Mutating a nanobody against a HAD family hydrolase

The target was a hydrolase of the haloacid dehalogenase (HAD) family, and the sequence used may represent just one domain of it. The binding site lay near the C-terminal end, where a short strand is flanked by loops and helices.

Target sequence: MIELAVLDMAGTTIDEAGAVYRALRAAVERTGLAVADEDLQTWMGTDKREAIDALVRLGGGTPTPELVEESYAAFAAYLREAYAATPPQPLPGVEQALAELRARGIKVALTTGFSEDVAGPLLAAIGWSTGEGGNLDAVVTSDEVGRGRPAPYLIHRAMEKTGVLDVRSVLAAGDTAVDLQAGTNAGAGVVVGVLTGKVDESYLATHPHTYILASAAEIPALAETAAR

The binder was a 123-residue nanobody that began as: EVQLVESGGGLVQPGGSLRLSCAASGFTFSSNSYIGWVRRAPGKGEELVAYIFPDKGKTWYADSVKGRFTISADISKNTAYLQMNSLRVEDTAVYYCARLVLSADGRFVPLYWGQGTLVTVSS

A model of the two together, with the target as the first chain:
């Protein structure tokens, strides 16, 4: 019996046209380092400060706290500019899927590798919110936990915010390898990969999971099947 | 409301051909999803007949139909097809179109399921 669906933002519930991928690359390459495509893929879905640190090392640099913060500030600025030019939108069918889950008494939470300074404005721009009249039961950003994905902490914090006690009643879904790892590390009863992000199906399937779906829009049907 | 509607079934003589169609509504087939046909013969359980994963061009056929049946999908028309040639009496069944998901343990689970179309093969 699923009581809580914990879903990633960019690439899972929100179409942001690959802006995060490009902004993260630009933020690291501004330091003079080259970023390999496979390294970017590996670090998609993680906390963005952690991703910057890792990508600087992989590019042959030495990340200092000052460099990481400077690069993060650049990342956030690039992303704001990209979103202003091409506003993010819910992925097709996802708004209806979230509403359907909630109508069945399933709590819905978003988790993200973004800090609040990115996630808050993004959700506001698409009209998504928690609280009375909102469409979400919780949002957990990376600055709320001690470590982002693949750690389970975003998921466990979503459980705290929604009052769900049994992790076996949690469905965790995302479009990156670290999403699947975080769901598995949390002990989630259902771990779902979705194919609406940048990560290839073949790569995603090599990580522990329960199902791979074409889109998060299909989650209500999967949750109904699991309830049988 | 999500629906899968099968058509093209009917009565046909052994050796004949039929083409089944499956029109999806309330959702869109994705090139990144498994689409399949399942049949249930009288007094028998369910048999997965064929599936397709359009993005990779990946198809699979049960041994009982291999070489005789061909599955295809037209994502732009939100439709899947099963071309059935050289039909045999034992192909008599209700044929269901399904959006399938593959679980990590290798089982196909129908996510969306049609009402079925009857194929009768008899002289």
């Amino acid at each position: 019996m699923i009581e809580l669906a914990v879903l990633d933002m960019a690439g899972t519930t929100i179409d942001e046209a690959g802006a995060v991928y490009r902004a993260l690359r630009a933020a690291v390459e501004r330091t003079g380092l080259a970023v390999a495509d496979e390294d970017l893929q590996t670090w998609m879905g993680t906390d963005k400060r952690e991703a910057i640190d890792a990508l600087v090392r992989l590019g042959g640099g030495t990340p200092t706290p000052e460099l990481v913060e400077e690069s993060y500030a650049a990342f956030a600025a690039y992303l704001r500019e990209a979103y202003a030019a091409t506003p993010p939108q819910p992925l097709p069918g996802v708004e209806q899927a979230l509403a359907e889950l909630r109508a069945r008494g399933i709590k819905v939470a978003l988790t993200t590798g973004f800090s609040e300074d990115v996630a808050g404005p993004l959700l506001a721009a698409i009209g998504w919110s928690t609280g009375e009249g909102g469409n979400l039961d919780a949002v957990v950003t990376s600055d709320e936990v001690g470590r982002g994905r693949p750690a389970p902490y975003l998921i466990h914090r979503a459980m705290e915010k929604t009052g769900v006690l049994d992790v076996r009643s949690v469905l965790a879904a995302g479009d990156t390898a670290v999403d699947l790892q975080a769901g598995t590390n949390a002990g989630a009863g259902v771990v779902v990969g979705v194919l609406t992000g940048k990560v290839d199906e073949s790569y995603l399937a090599t990580h522990p999971h329960t199902y791979i779906l074409a889109s998060a829009a299909e989650i209500p049907a999967l949750a109904e099947t699991a309830a049988r | 409301e999500v629906q899968l509607v099968e058509s093209g079934g009917g009565l046909v003589q052994p050796g004949g051909s039929l083409r089944l169609s499956c029109a999806a509504s309330g959702f869109t087939f994705s090139s990144n999803s498994y689409i399949g046909w399942v049949r249930r013969a009288p007094g028998k359980g369910e048999e997965l007949v064929a599936y397709i994963f359009p993005d990779k061009g990946k198809t699979w056929y049960a041994d009982s139909v291999k070489g005789r049946f061909t599955i295809s999908a037209d994502i732009s028309k939100n439709t899947a097809y099963l071309q059935m040639n050289s039909l045999r009496v034992e192909d008599t069944a209700v044929y269901y179109c399904a959006r399938l998901v593959l679980s990590a343990d290798g089982r196909f689970v129908p996510l969306y399921w049609g009402q079925g179309t009857l194929v009768t093969v008899s002289s």

Numbering is sequential along each chain rather than by an antibody scheme, and every residue numbered 195 or above belongs to the target. All mutations were in the binder. Structures were predicted and effects computed by comparing the modelled interfaces, so nothing was measured.

The target's strand, Y211 to L213, offered hydrophobic side chains, while nearby helices carried the acidic E201 and E218. The starting nanobody relied mostly on its third binding loop, CDR3, with the first, CDR1, reaching target L195. Each variant was compared with the baseline, the best design up to that point.

The first variant combined F to L at position 53 with R to N at position 99. F53, in CDR2, had grazed target E201, and R99, in CDR3, had formed a salt bridge with E218. Predicted affinity decreased sharply, and the nanobody could not be placed reliably. Loss of the charge pair was the likelier cause, although the mutations were not separated.

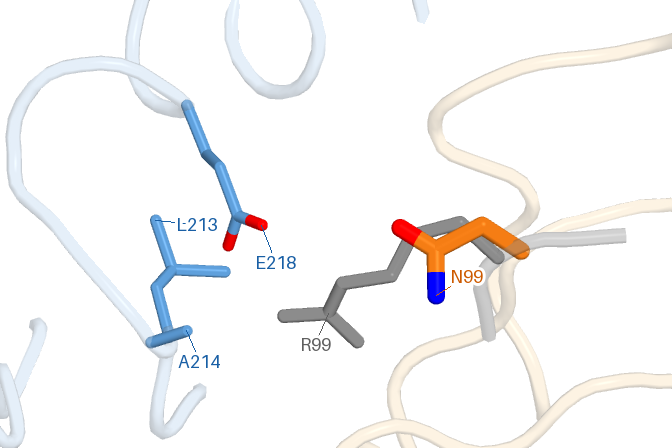
R to N at position 99 near target L213, A214 and E218, with the old side chain gray, the new one orange and target residues blue. In every panel, a dashed line is a polar contact in that particular model; the description keeps to bonds found in a majority of the models.

Next came S to T at position 103, where the CDR3 serine rested against target Y211. Predicted affinity was essentially unchanged, so serine stayed. Threonine kept that contact, and a backbone hydrogen bond between binder A104 and target T210 disappeared at no evident net cost.

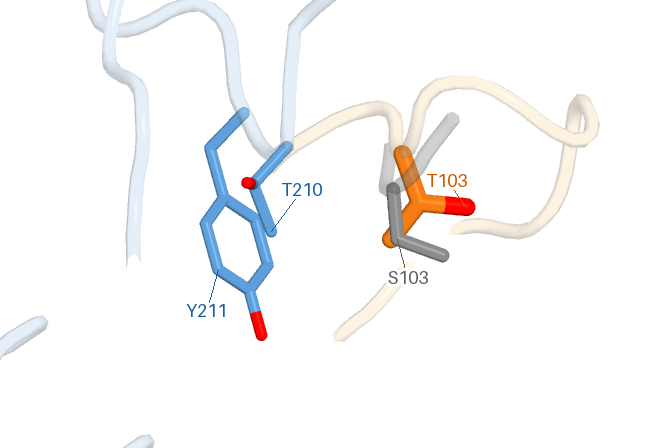
S to T at position 103, with target T210 and Y211.

In CDR1, N to K at position 32 replaced a residue lying against target L195. This brought a large increase in predicted affinity, and the variant became the baseline. Lysine touched the same leucine, so the contacts alone did not explain the gain. Its long hydrocarbon stem may have covered L195 better, or its charge may have suited the acidic site.

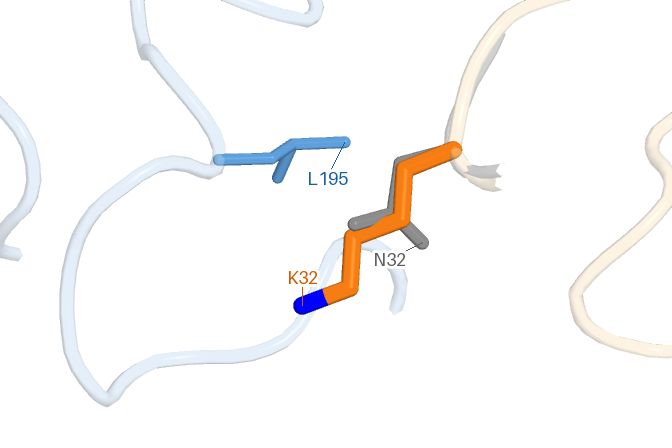
N to K at position 32, beside target L195.

The following variant paired S to L at position 30 with S to Q at position 103. The serines had brushed target A214 and leaned on Y211, respectively. Predicted affinity increased, and both mutations were carried forward. Q103 remained on Y211, and L30 made no lasting contact, but binder F29 now met target A214 and S215, and K32 hydrogen-bonded to the backbone of L195. CDR1 seemed to have settled into a better position.

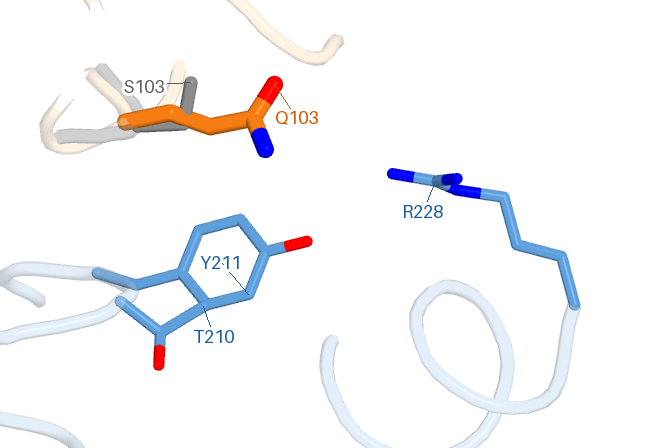
S to Q at position 103, with target T210, Y211 and R228.

L to S at position 30 then reversed one of those mutations, removing a leucine that had no stable partner on the target. Predicted affinity decreased, and leucine was retained. Serine only skimmed A214, and F29 lost its hold on A214 and S215. This suggested that L30 helped indirectly, by positioning its neighbor.

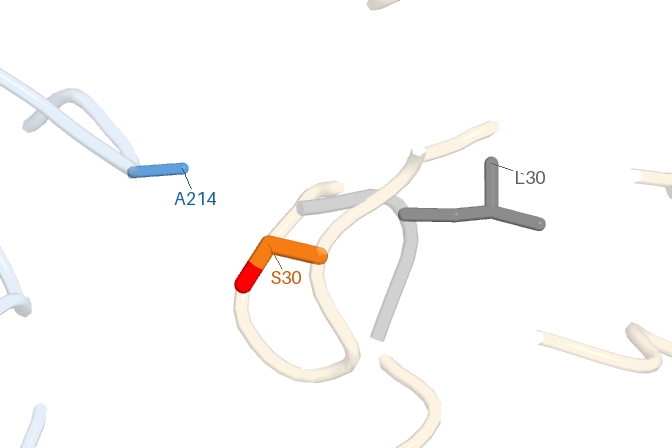
L to S at position 30, near target A214.

Within CDR3, Q to S at position 103 was joined by G to N at position 106. Glutamine had lain on target Y211, whereas glycine had no consistent contact. There was no appreciable change in predicted affinity, and the baseline stood. S103 still touched Y211, now accompanied by binder V109, and N106 found no partner. Glutamine's extra length appeared dispensable.

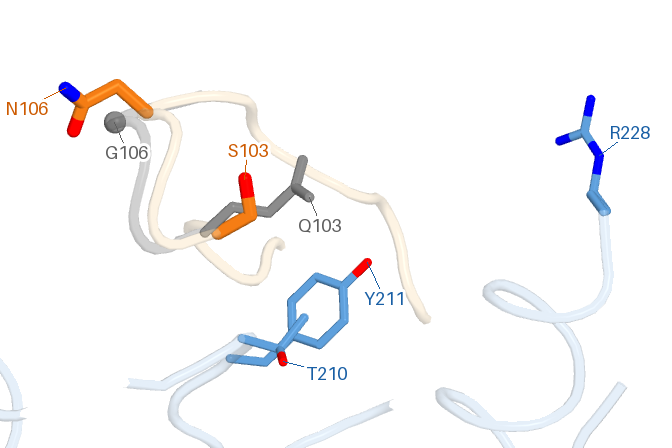
Q to S at position 103 and G to N at position 106, with target T210, Y211 and R228.

Another variant carried F to Y at position 53, K to N at position 56 and A to S at position 104. In the baseline, F53 sat against target L195 and E201, K56 formed a salt bridge with D200, and A104 touched H209 while bonding to the T210 backbone. Together they decreased predicted affinity. S104 and Q103 gained hydrogen bonds to the H209 backbone and Y211, respectively, but Y53 hardly reached the target, the salt bridge vanished and F29 lost its contacts. Those losses probably outweighed the new bonds, though no single mutation could be blamed.

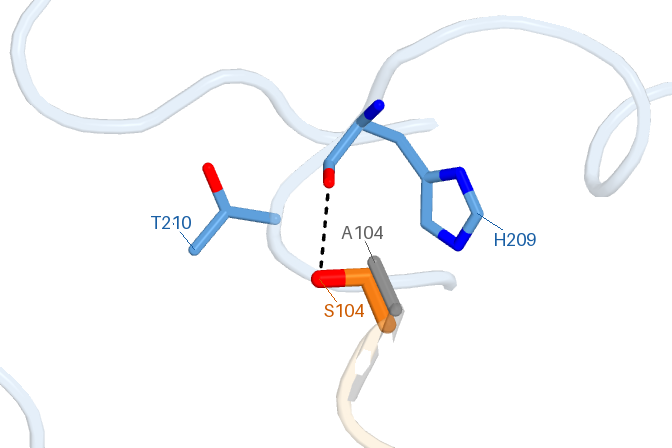
A to S at position 104, with target H209 and T210.

L to F at position 102 was tried with A to T at position 104. L102 had lightly touched target E201 and T210 to I212, next to A104 on H209 and T210. Predicted affinity held roughly level, and neither mutation was kept. Phenylalanine grazed only T210 and Y211, and T104 stayed on H209 but lost the backbone bond. A new hydrogen bond from Q103 to Y211 and contact between V109 and T225 may have compensated.

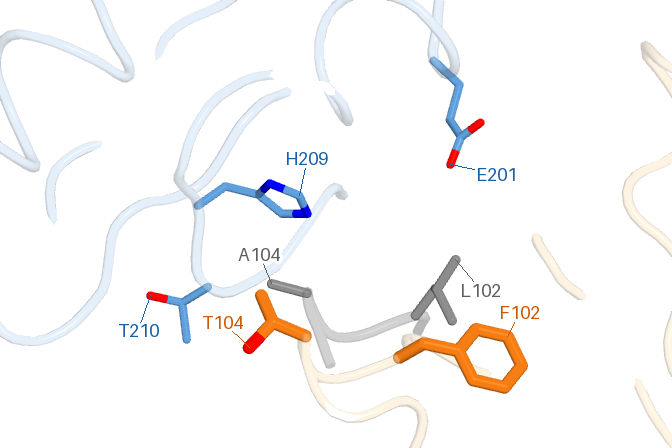
A to T at position 104 and L to F at position 102, with target E201, H209 and T210.

The next combination was K to G at position 32, P to L at position 54 and Q to S at position 103. K32 had both touched and hydrogen-bonded to target L195, P54 had no regular contact, and Q103 lay on Y211. The decrease in predicted affinity was large. G32 scarcely reached the target, L54 stayed unengaged and S103 kept Y211. Despite some new contacts elsewhere, F29 came away and binder Y34 lost a hydrogen bond to E201. Flexible glycine plausibly unsettled CDR1, although removing the proline could also have mattered.

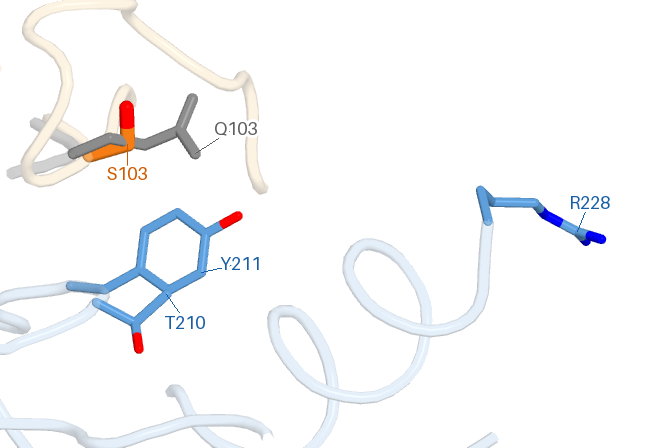
Q to S at position 103, with target T210, Y211 and R228.

R to S at position 99 and L to V at position 111 altered both ends of CDR3. R99 had paired with target E218, and L111 had nestled against E218, A221 and L222. Predicted affinity decreased steeply, with no dependable binding arrangement. Serine has no charge and valine has a shorter reach, so either could have loosened the grip on this helix.

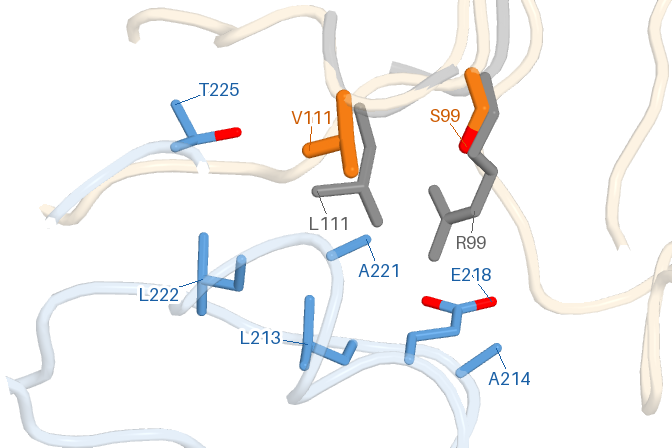
L to V at position 111 and R to S at position 99, with target residues including E218, A221 and L222.

G to N at position 106 was then made alone, at a glycine with no persistent target contact. It left predicted affinity about where it was and was not adopted. Asparagine also remained unengaged, which probably explained the lack of effect.

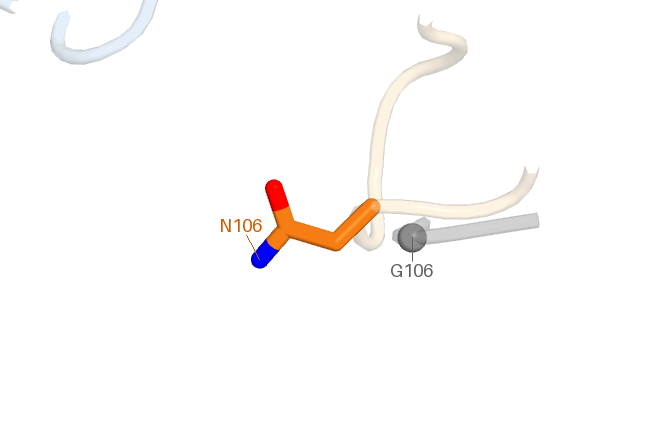
G to N at position 106, with no target residue close enough to be drawn.

A further variant combined Y to K at position 34 with Q to T at position 103. The CDR1 tyrosine had hydrogen-bonded to target E201, and glutamine had touched Y211. A large decrease in predicted affinity followed, and the binder's placement became uncertain. Threonine had been tolerated at position 103 earlier, so suspicion fell on position 34. Lysine can pair with glutamate in principle, but it may not have replaced the shape and rigidity of the ring.

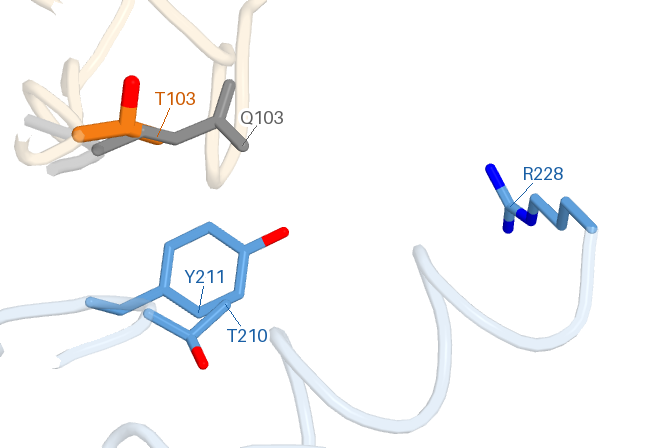
Q to T at position 103, with target T210, Y211 and R228.

Q to N at position 103 came with L to K at position 111, changing the residues on target Y211 and on the helix around A221. Predicted affinity decreased greatly, and no trustworthy complex emerged. Putting a charge against nonpolar A221 and L222 was the likeliest problem, though asparagine was not tested alone.

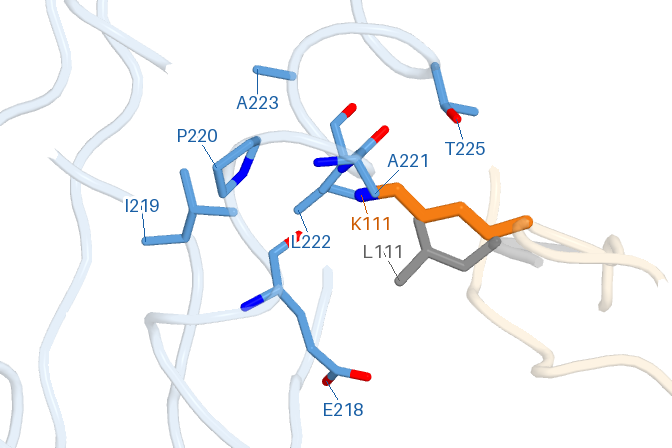
L to K at position 111, laid onto the baseline's pose, with target residues including E218, A221, L222 and T225.

V to P at position 101, Q to S at position 103 and A to P at position 104 were introduced together. V101 had covered target Y211 and L213, Q103 had met Y211, and A104 had engaged H209 and T210. The result was a steep decrease in predicted affinity. Contacts with Y211 and H209 survived, but P101 missed L213 and P104 lacked the backbone bond to T210. Proline restricts the backbone and has no amide hydrogen to donate, which probably made it a poor fit alongside a strand.

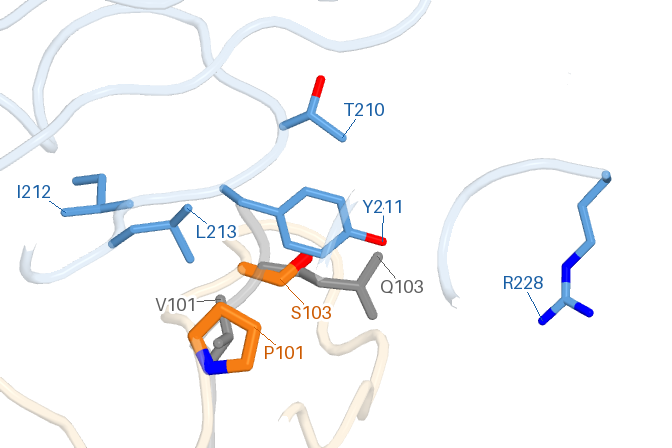
V to P at position 101 and Q to S at position 103, with target T210 to L213 and R228.

Q to S at position 103 and G to N at position 106 were also combined with F to L at position 108. Of the old residues, only Q103 had a steady contact, with target Y211. Predicted affinity increased, and all three mutations were kept. S103 stayed on Y211 and made a hydrogen bond to H209 through its backbone, while N106 bonded to H209 and the backbone of A205. Y34 settled against E201 and L102 against I212, though A104 left H209. L108 itself had no lasting contact. Because the other two mutations had been neutral without it, leucine may have let the loop adopt a shape in which they could form these bonds.

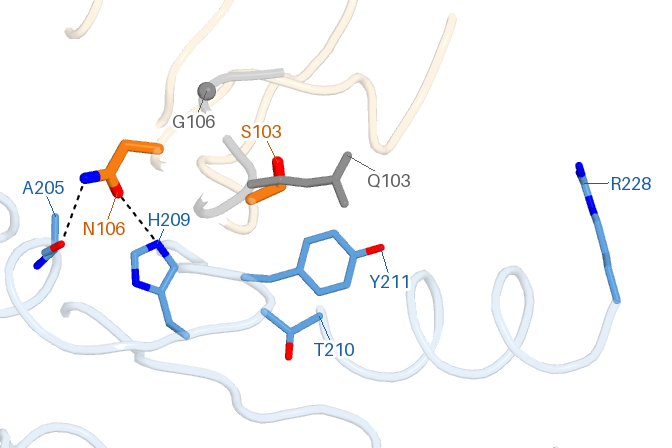
Q to S at position 103 and G to N at position 106, with target A205, H209, T210, Y211 and R228.

That variant was the best overall, with a confidently modelled interface and a large increase in predicted affinity over the start. It carried L30, K32, N106 and L108, with position 103 back at its original serine.

Final sequence: EVQLVESGGGLVQPGGSLRLSCAASGFTFLSKSYIGWVRRAPGKGEELVAYIFPDKGKTWYADSVKGRFTISADISKNTAYLQMNSLRVEDTAVYYCARLVLSADNRLVPLYWGQGTLVTVSS

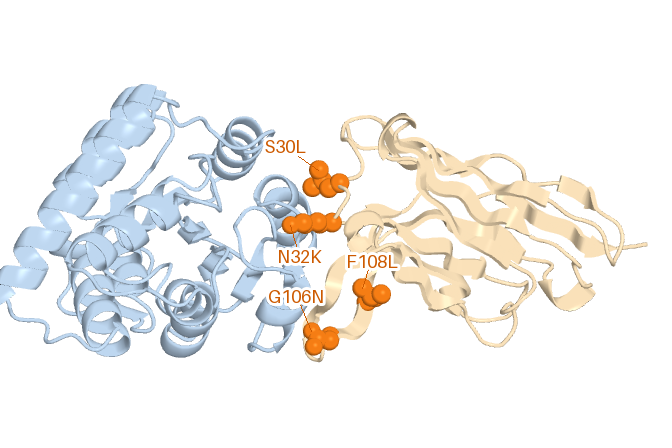
The final complex, with the target pale blue, the binder pale orange and side chains that differ from the start as orange spheres.

For this target, the predictions favored a CDR3 running along the strand, with hydrophobic V101 on Y211 and L213 and backbone bonds from L102 to I212 and from A104 to T210. At the neighboring helix, they favored positively charged R99 opposite E218 and nonpolar L111 on A221 and L222, with Y112 alongside. Long-chained K32 and aromatic Y34 and F53 covered target L195 and E201. Position 103 accepted serine, threonine or glutamine, and polar N106 reached A205 and H209 only in the variant with L108. Leucines at positions 30 and 108 seemed to help by shaping their loops.

The predictions disfavored variants that removed R99, shortened or charged L111, placed glycine at position 32 or lysine at position 34, or put prolines beside the strand. Each of these warnings came from combined mutations, so each remains an inference.